Changing a minibinder against an acyl-CoA N-acyltransferase

The target is an acyl-CoA N-acyltransferase, with the sequence: MEVRTERCFIRPFKERDIDDFMVYRNDMDWMKYQGFKGLSKEEYRKELLPDHSLQDGRQLAIVSNKTDAVIGDIFLKQEEDSVFWIGYTIHPSSARQGYAYEAVLGVIEALKSKGATCVKAGVESENAASIQLLKKLDFHYIGFEEDEEVFMLSL

The starting binder is: MTNEERLERMMEKYKITEKQARRHFRRFKKDQIRKGYPGLTDDEYMERFLDMIENGPATYLSYTAN

None of these binders has been made or tested, so every structure and binding effect is a prediction.

The first trial makes two changes to the binder, K13→R and S62→D, and computed binding goes down. In helix 1, arginine keeps lysine's salt bridge to target E43. In helix 4, S62 hydrogen-bonds to target Q59 and rests against F75. Aspartate adds a salt bridge to target R25 and a hydrogen bond to Q34, but sits near the target's negative D73. Repulsion may outweigh the gains, though the two changes cannot be separated. The starting design remains the running best.

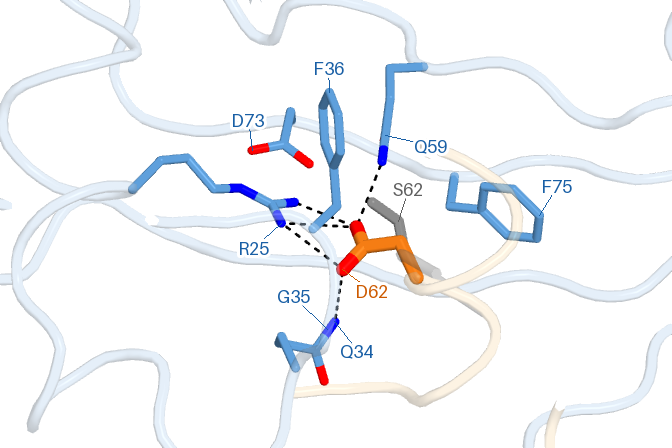
S62→D near target R25, Q34, Q59 and D73, with the old side chain gray, the new one orange and the target's residues blue. These views use one predicted model apiece and draw its polar contacts as dashes; only those that persist from model to model count as bonds in the text.

Trial 2 combines R27→Y in helix 2 with M52→F in helix 3. Computed binding goes up. Tyrosine keeps arginine's packing on target W85 and E146, and trades the salt bridge to E148 for packing and a hydrogen bond. Phenylalanine reaches target D56, where methionine had no lasting contact. Either ring may help by covering more surface, and both are carried forward.

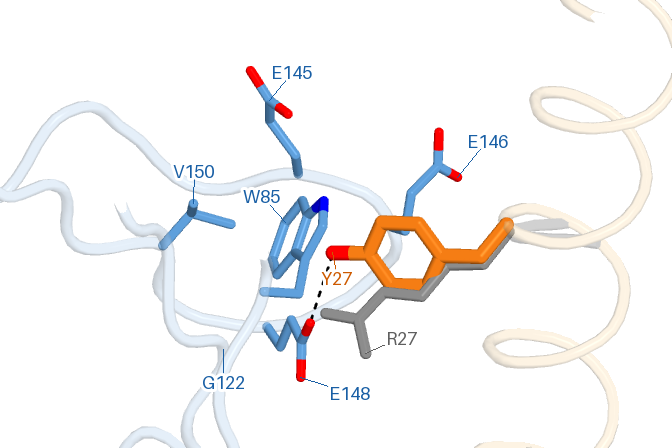
R27→Y beside target W85, E146 and E148.

With A58→W in helix 4, trial 3 sends computed binding sharply down. Alanine lies against target F36 and E47, with its backbone hydrogen-bonded to E47. Tryptophan keeps these contacts and extends to target L39 and E43, while binder K13 and I16 lose their packing on target L39 and G35. The large ring probably crowds this close approach, and it is dropped.

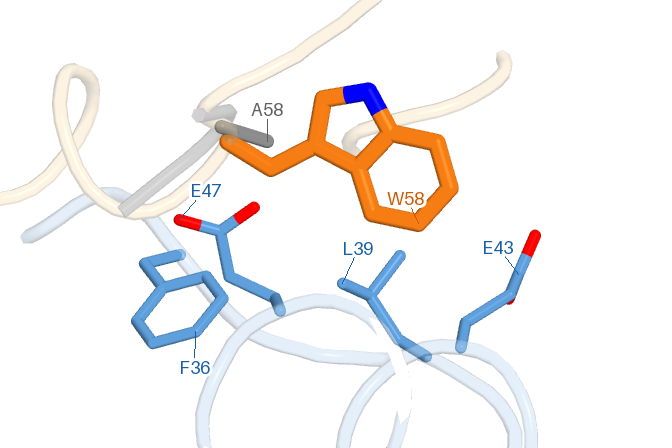
A58→W among target F36, L39, E43 and E47.

Trial 4 changes the neighboring residue, P57→F, and computed binding goes up. Both side chains pack on target H52 and D56, but the backbone of binder G56 now hydrogen-bonds to H52, and binder K35 bonds to the backbone of target Q55. A longer side chain, or freedom from proline's rigid ring, may seat this end of helix 4 better. F57 joins the running best.

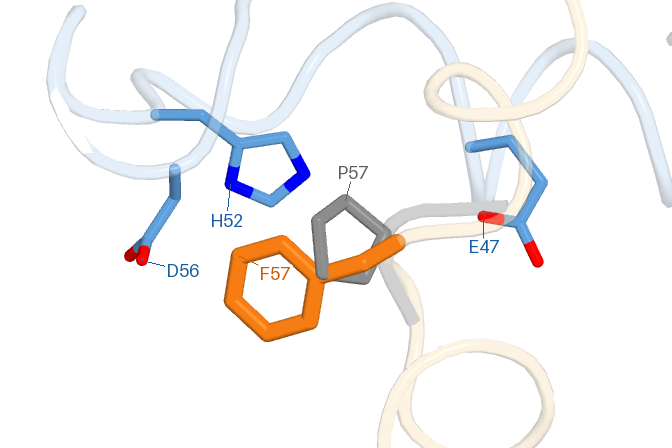
P57→F next to target H52 and D56.

Computed binding goes down in trial 5, which pairs R23→F with S62→T. In helix 2, R23 forms salt bridges with target E124 and E148 and a hydrogen bond to the backbone of D147. Phenylalanine packs on target W85, E146 and E148 but offers that acidic patch no charge. Threonine keeps serine's hydrogen bond to target Q59 and loses the one the running best makes to R25. Either loss could matter, and neither change is kept.

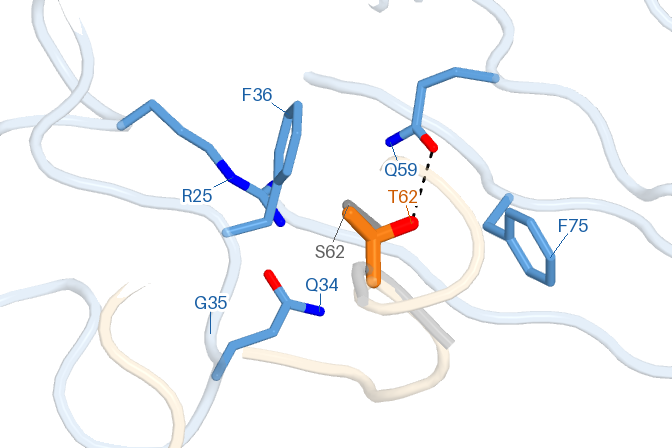
S62→T near target R25, F36, Q59 and F75.

Trial 6 brings together A58→G and, in the binder's final loop, Y63→M. Computed binding goes up, making this the running best. Glycine gives up alanine's packing but retains the backbone bond to target E47, which binder K13 and Y14 now also engage. Methionine lies on the same target residues as tyrosine: F75, K77 and W85. Less bulk at 58 would fit the tryptophan result, but the flexible methionine could equally be responsible.

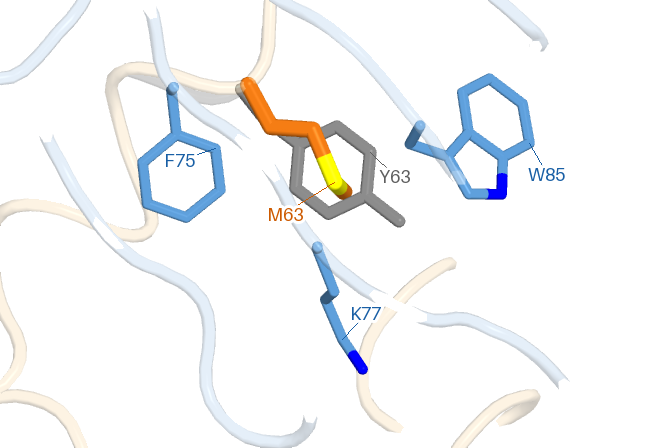
Y63→M against target F75, K77 and W85.

In trial 7, Y14→W and L61→R take computed binding far down. In helix 1, tryptophan preserves tyrosine's packing on target F36 and L39 but loses the hydrogen bond to E47. In helix 4, L61 packs on target G35 and F36 and bonds to G35 backbone to backbone. Arginine abandons all of this and lies on target W85 instead. Losing that anchor is a plausible cause, although tryptophan may contribute. Both changes are discarded.

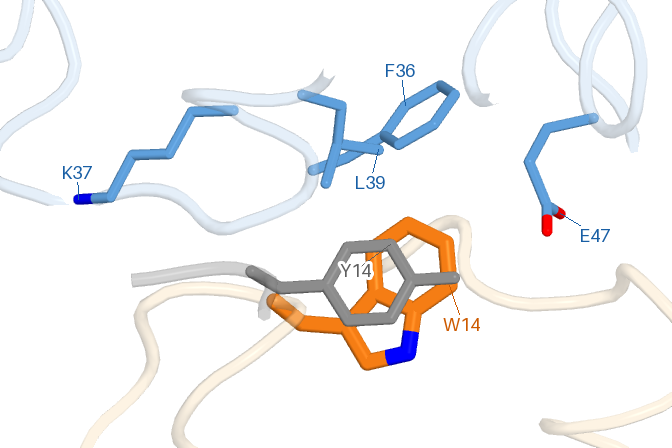
Y14→W beside target F36, L39 and E47.

Trial 8 alters the binder's last two residues, A65→Q and N66→E; computed binding goes down. Glutamine keeps alanine's backbone bond to target G122 and finds new contacts, but loses those with S130 and L134. Glutamate lacks asparagine's hydrogen bond to target N127 and its backbone bond to Y88. Binder T64 also loses its backbone bonds to target Q34 and Y88, suggesting that the longer side chains dislodge the tail. The pair is not kept.

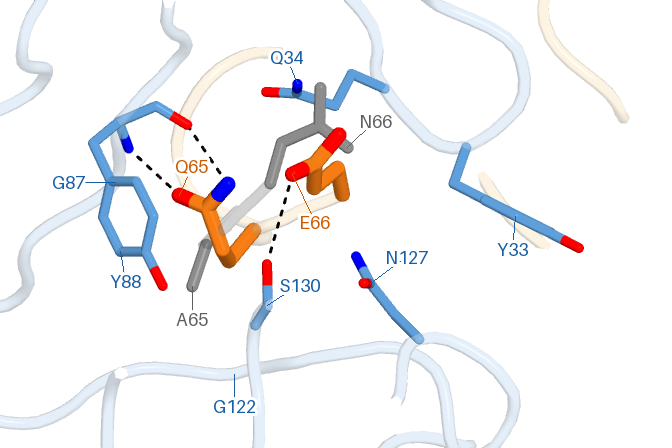
A65→Q and N66→E near target Q34, Y88, G122, N127 and S130.

The changes in trial 9 are L61→S and M63→V, and computed binding goes down steeply. Serine only grazes target G35 and F36 and lacks leucine's backbone bond. Valine still meets target F75 but falls short of K77 and W85. Both shorter side chains probably leave surface uncovered, and both are dropped. As in trial 7, a large fall accompanies the loss of L61, though neither trial isolates it.

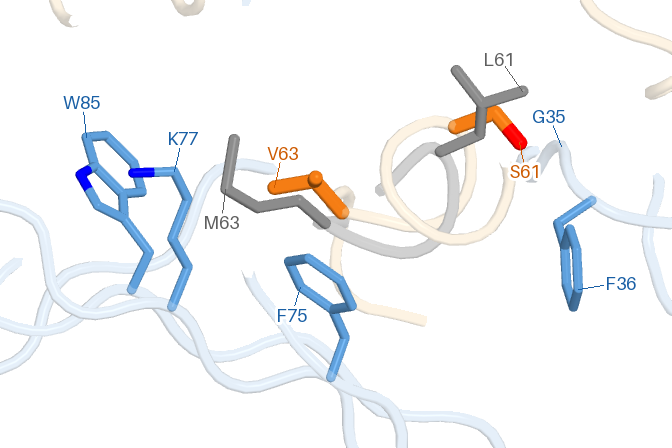
L61→S and M63→V with target G35, F36, F75, K77 and W85.

Trial 10 reverses a charge with K13→D, and computed binding holds about steady. Lysine packs on target L39 and forms a salt bridge with E47, whereas aspartate merely brushes the target loop from K37 to L39. That salt bridge appears to contribute little. The running best keeps K13.

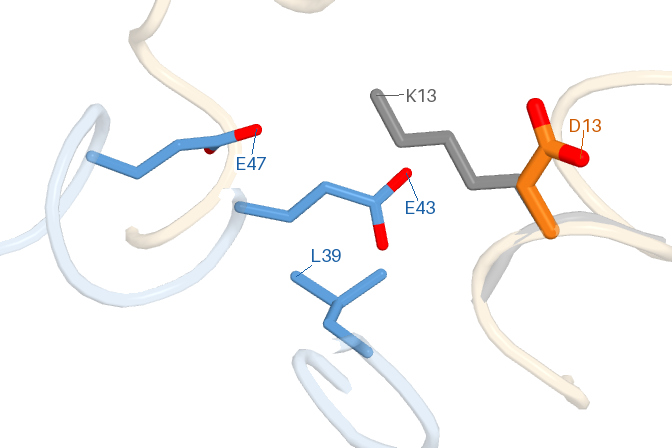
K13→D near target L39, E43 and E47.

Y14→Q, in trial 11, leaves computed binding roughly level. Tyrosine's packing on target F36 and L39 and its hydrogen bond to E47 give way to hydrogen bonds with the backbone of target F36 and K37. The new polar contacts may compensate for the missing ring. Y14 stays.

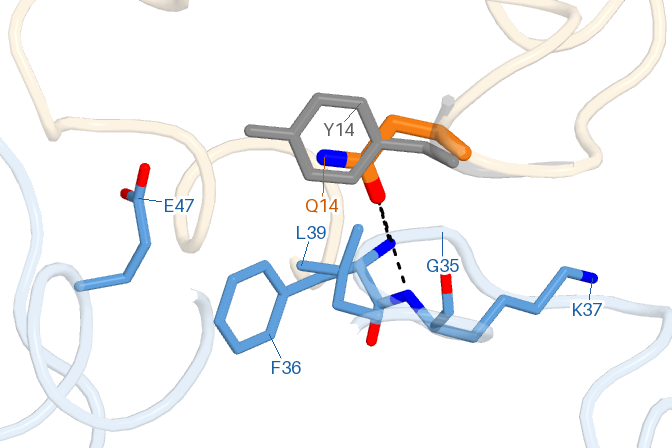
Y14→Q beside target F36, K37, L39 and E47.

Trial 12 pairs K15→R, in the loop after helix 1, with F57→Y. Computed binding hardly moves. Arginine still rests on target M28 and exchanges packing on K37 for a backbone hydrogen bond, while tyrosine covers target H52 and D56 as phenylalanine does. Both changes largely preserve the chemistry, and neither is adopted.

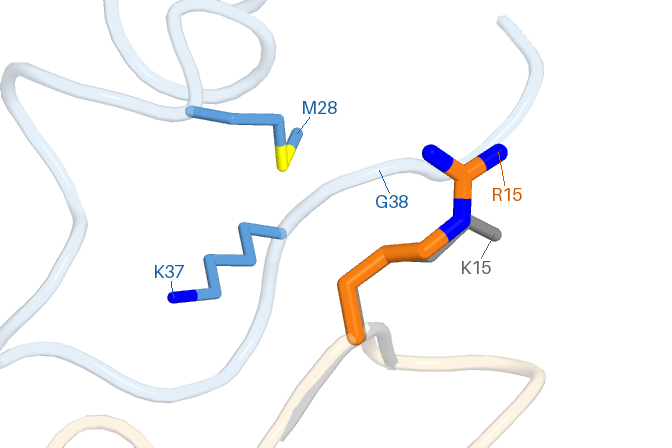
K15→R next to target M28 and K37.

When trial 13 removes a hydroxyl with Y14→F, computed binding stays about the same. The ring still packs on target F36 and L39, but the hydrogen bond to E47 disappears, as does binder K13's salt bridge there. In agreement with trials 10 and 11, these links to E47 seem dispensable. The running best is unchanged.

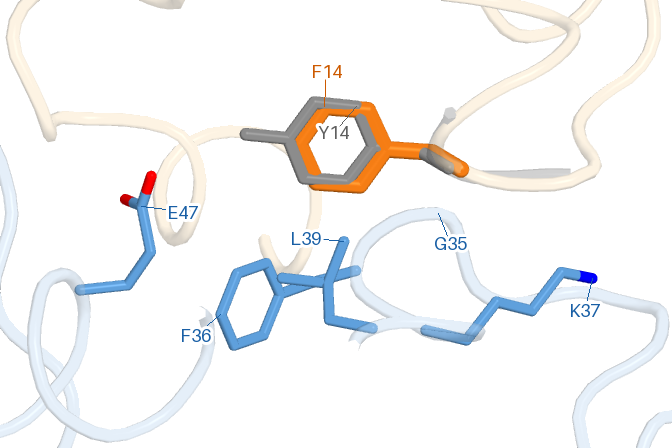
Y14→F among target F36, L39 and E47.

Trial 14 makes F57→K, with little effect on computed binding. Lysine's long chain packs on target H52 and D56 in place of the ring, and its charge adds a salt bridge to D56. The site evidently does not require an aromatic residue, but F57 is retained.

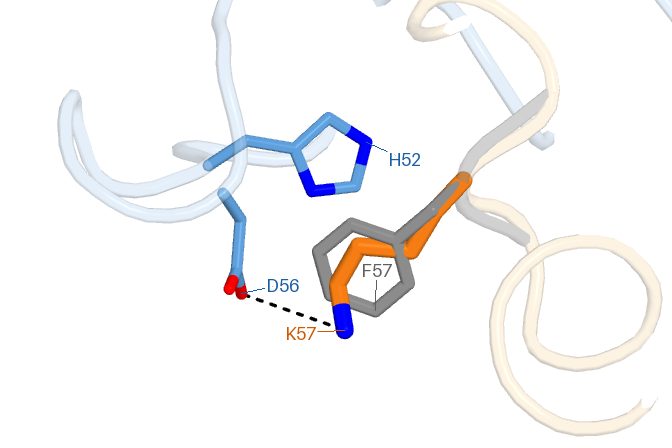
F57→K against target H52 and D56.

For K19→R and Q20→M, both in helix 2, trial 15 finds computed binding essentially unchanged. Arginine keeps lysine's salt bridge to target E124 and adds one to D147, along with a hydrogen bond to its backbone. Methionine replaces glutamine's bond to the backbone of target K32 with packing on Y33 and Q34. The effects may be small or may cancel, and the pair is set aside.

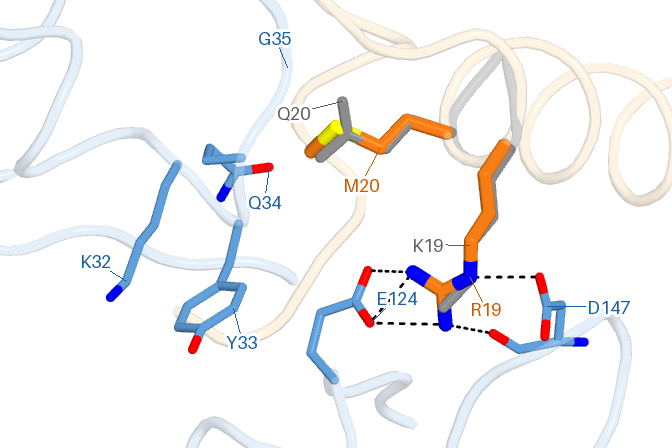
K19→R and Q20→M near target K32, Y33, Q34, E124 and D147.

Trial 16 combines K19→Q with S62→N, and computed binding goes down. Glutamine still touches target D147 but loses the salt bridge to E124. Asparagine adds hydrogen bonds to target Q34 and D73 to those serine makes, yet binder L61 slips off target F36, as it also does in trial 1. The lost charge or the disturbed packing could be responsible. Neither change is kept.

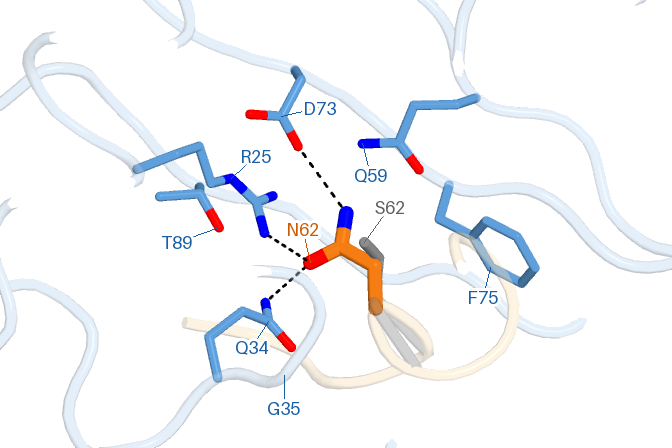
S62→N among target R25, Q34, Q59, D73 and F75.

The best design overall is that of trial 6, whose computed binding is far above the start and whose interface is predicted with confidence. It carries R27→Y, M52→F, P57→F, A58→G and Y63→M: MTNEERLERMMEKYKITEKQARRHFRYFKKDQIRKGYPGLTDDEYMERFLDFIENGFGTYLSMTAN

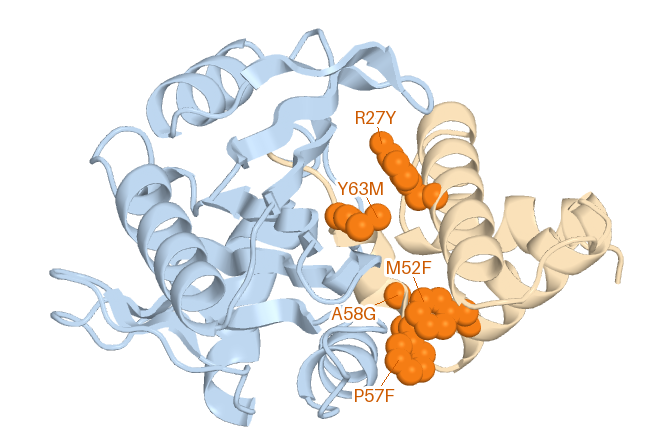
The final complex, with the target pale blue, the binder pale orange and the changed side chains as orange spheres.

Against this target, the predictions favor a closely fitted helix 4 and tail. Binder position 57 does better with phenylalanine than proline against target H52 and D56, and also accepts tyrosine or lysine. Position 58 suits a very small residue beside target E47. Paired changes point, less certainly, to leucine at 61 on target G35 and F36, serine at 62 between target R25 and Q59, and a long nonpolar side chain at 63 across target F75, K77 and W85. A65 and N66 suit the tail's backbone bonds to target G122 and Y88.

Along helix 2, the favored designs keep positive residues at 19 and 23, facing target E124, D147 and E148. Aromatic residues at 27 and 52, on target W85 and D56 respectively, are favored as a pair. Binder positions 13 to 15 are comparatively tolerant.

The predictions argue against bulk at 58, larger residues at 62 or the tail's tip, and changes that pull 61 and 63 off their target surfaces. Extra contacts alone are a poor guide, since several changes that add them leave computed binding level or lower.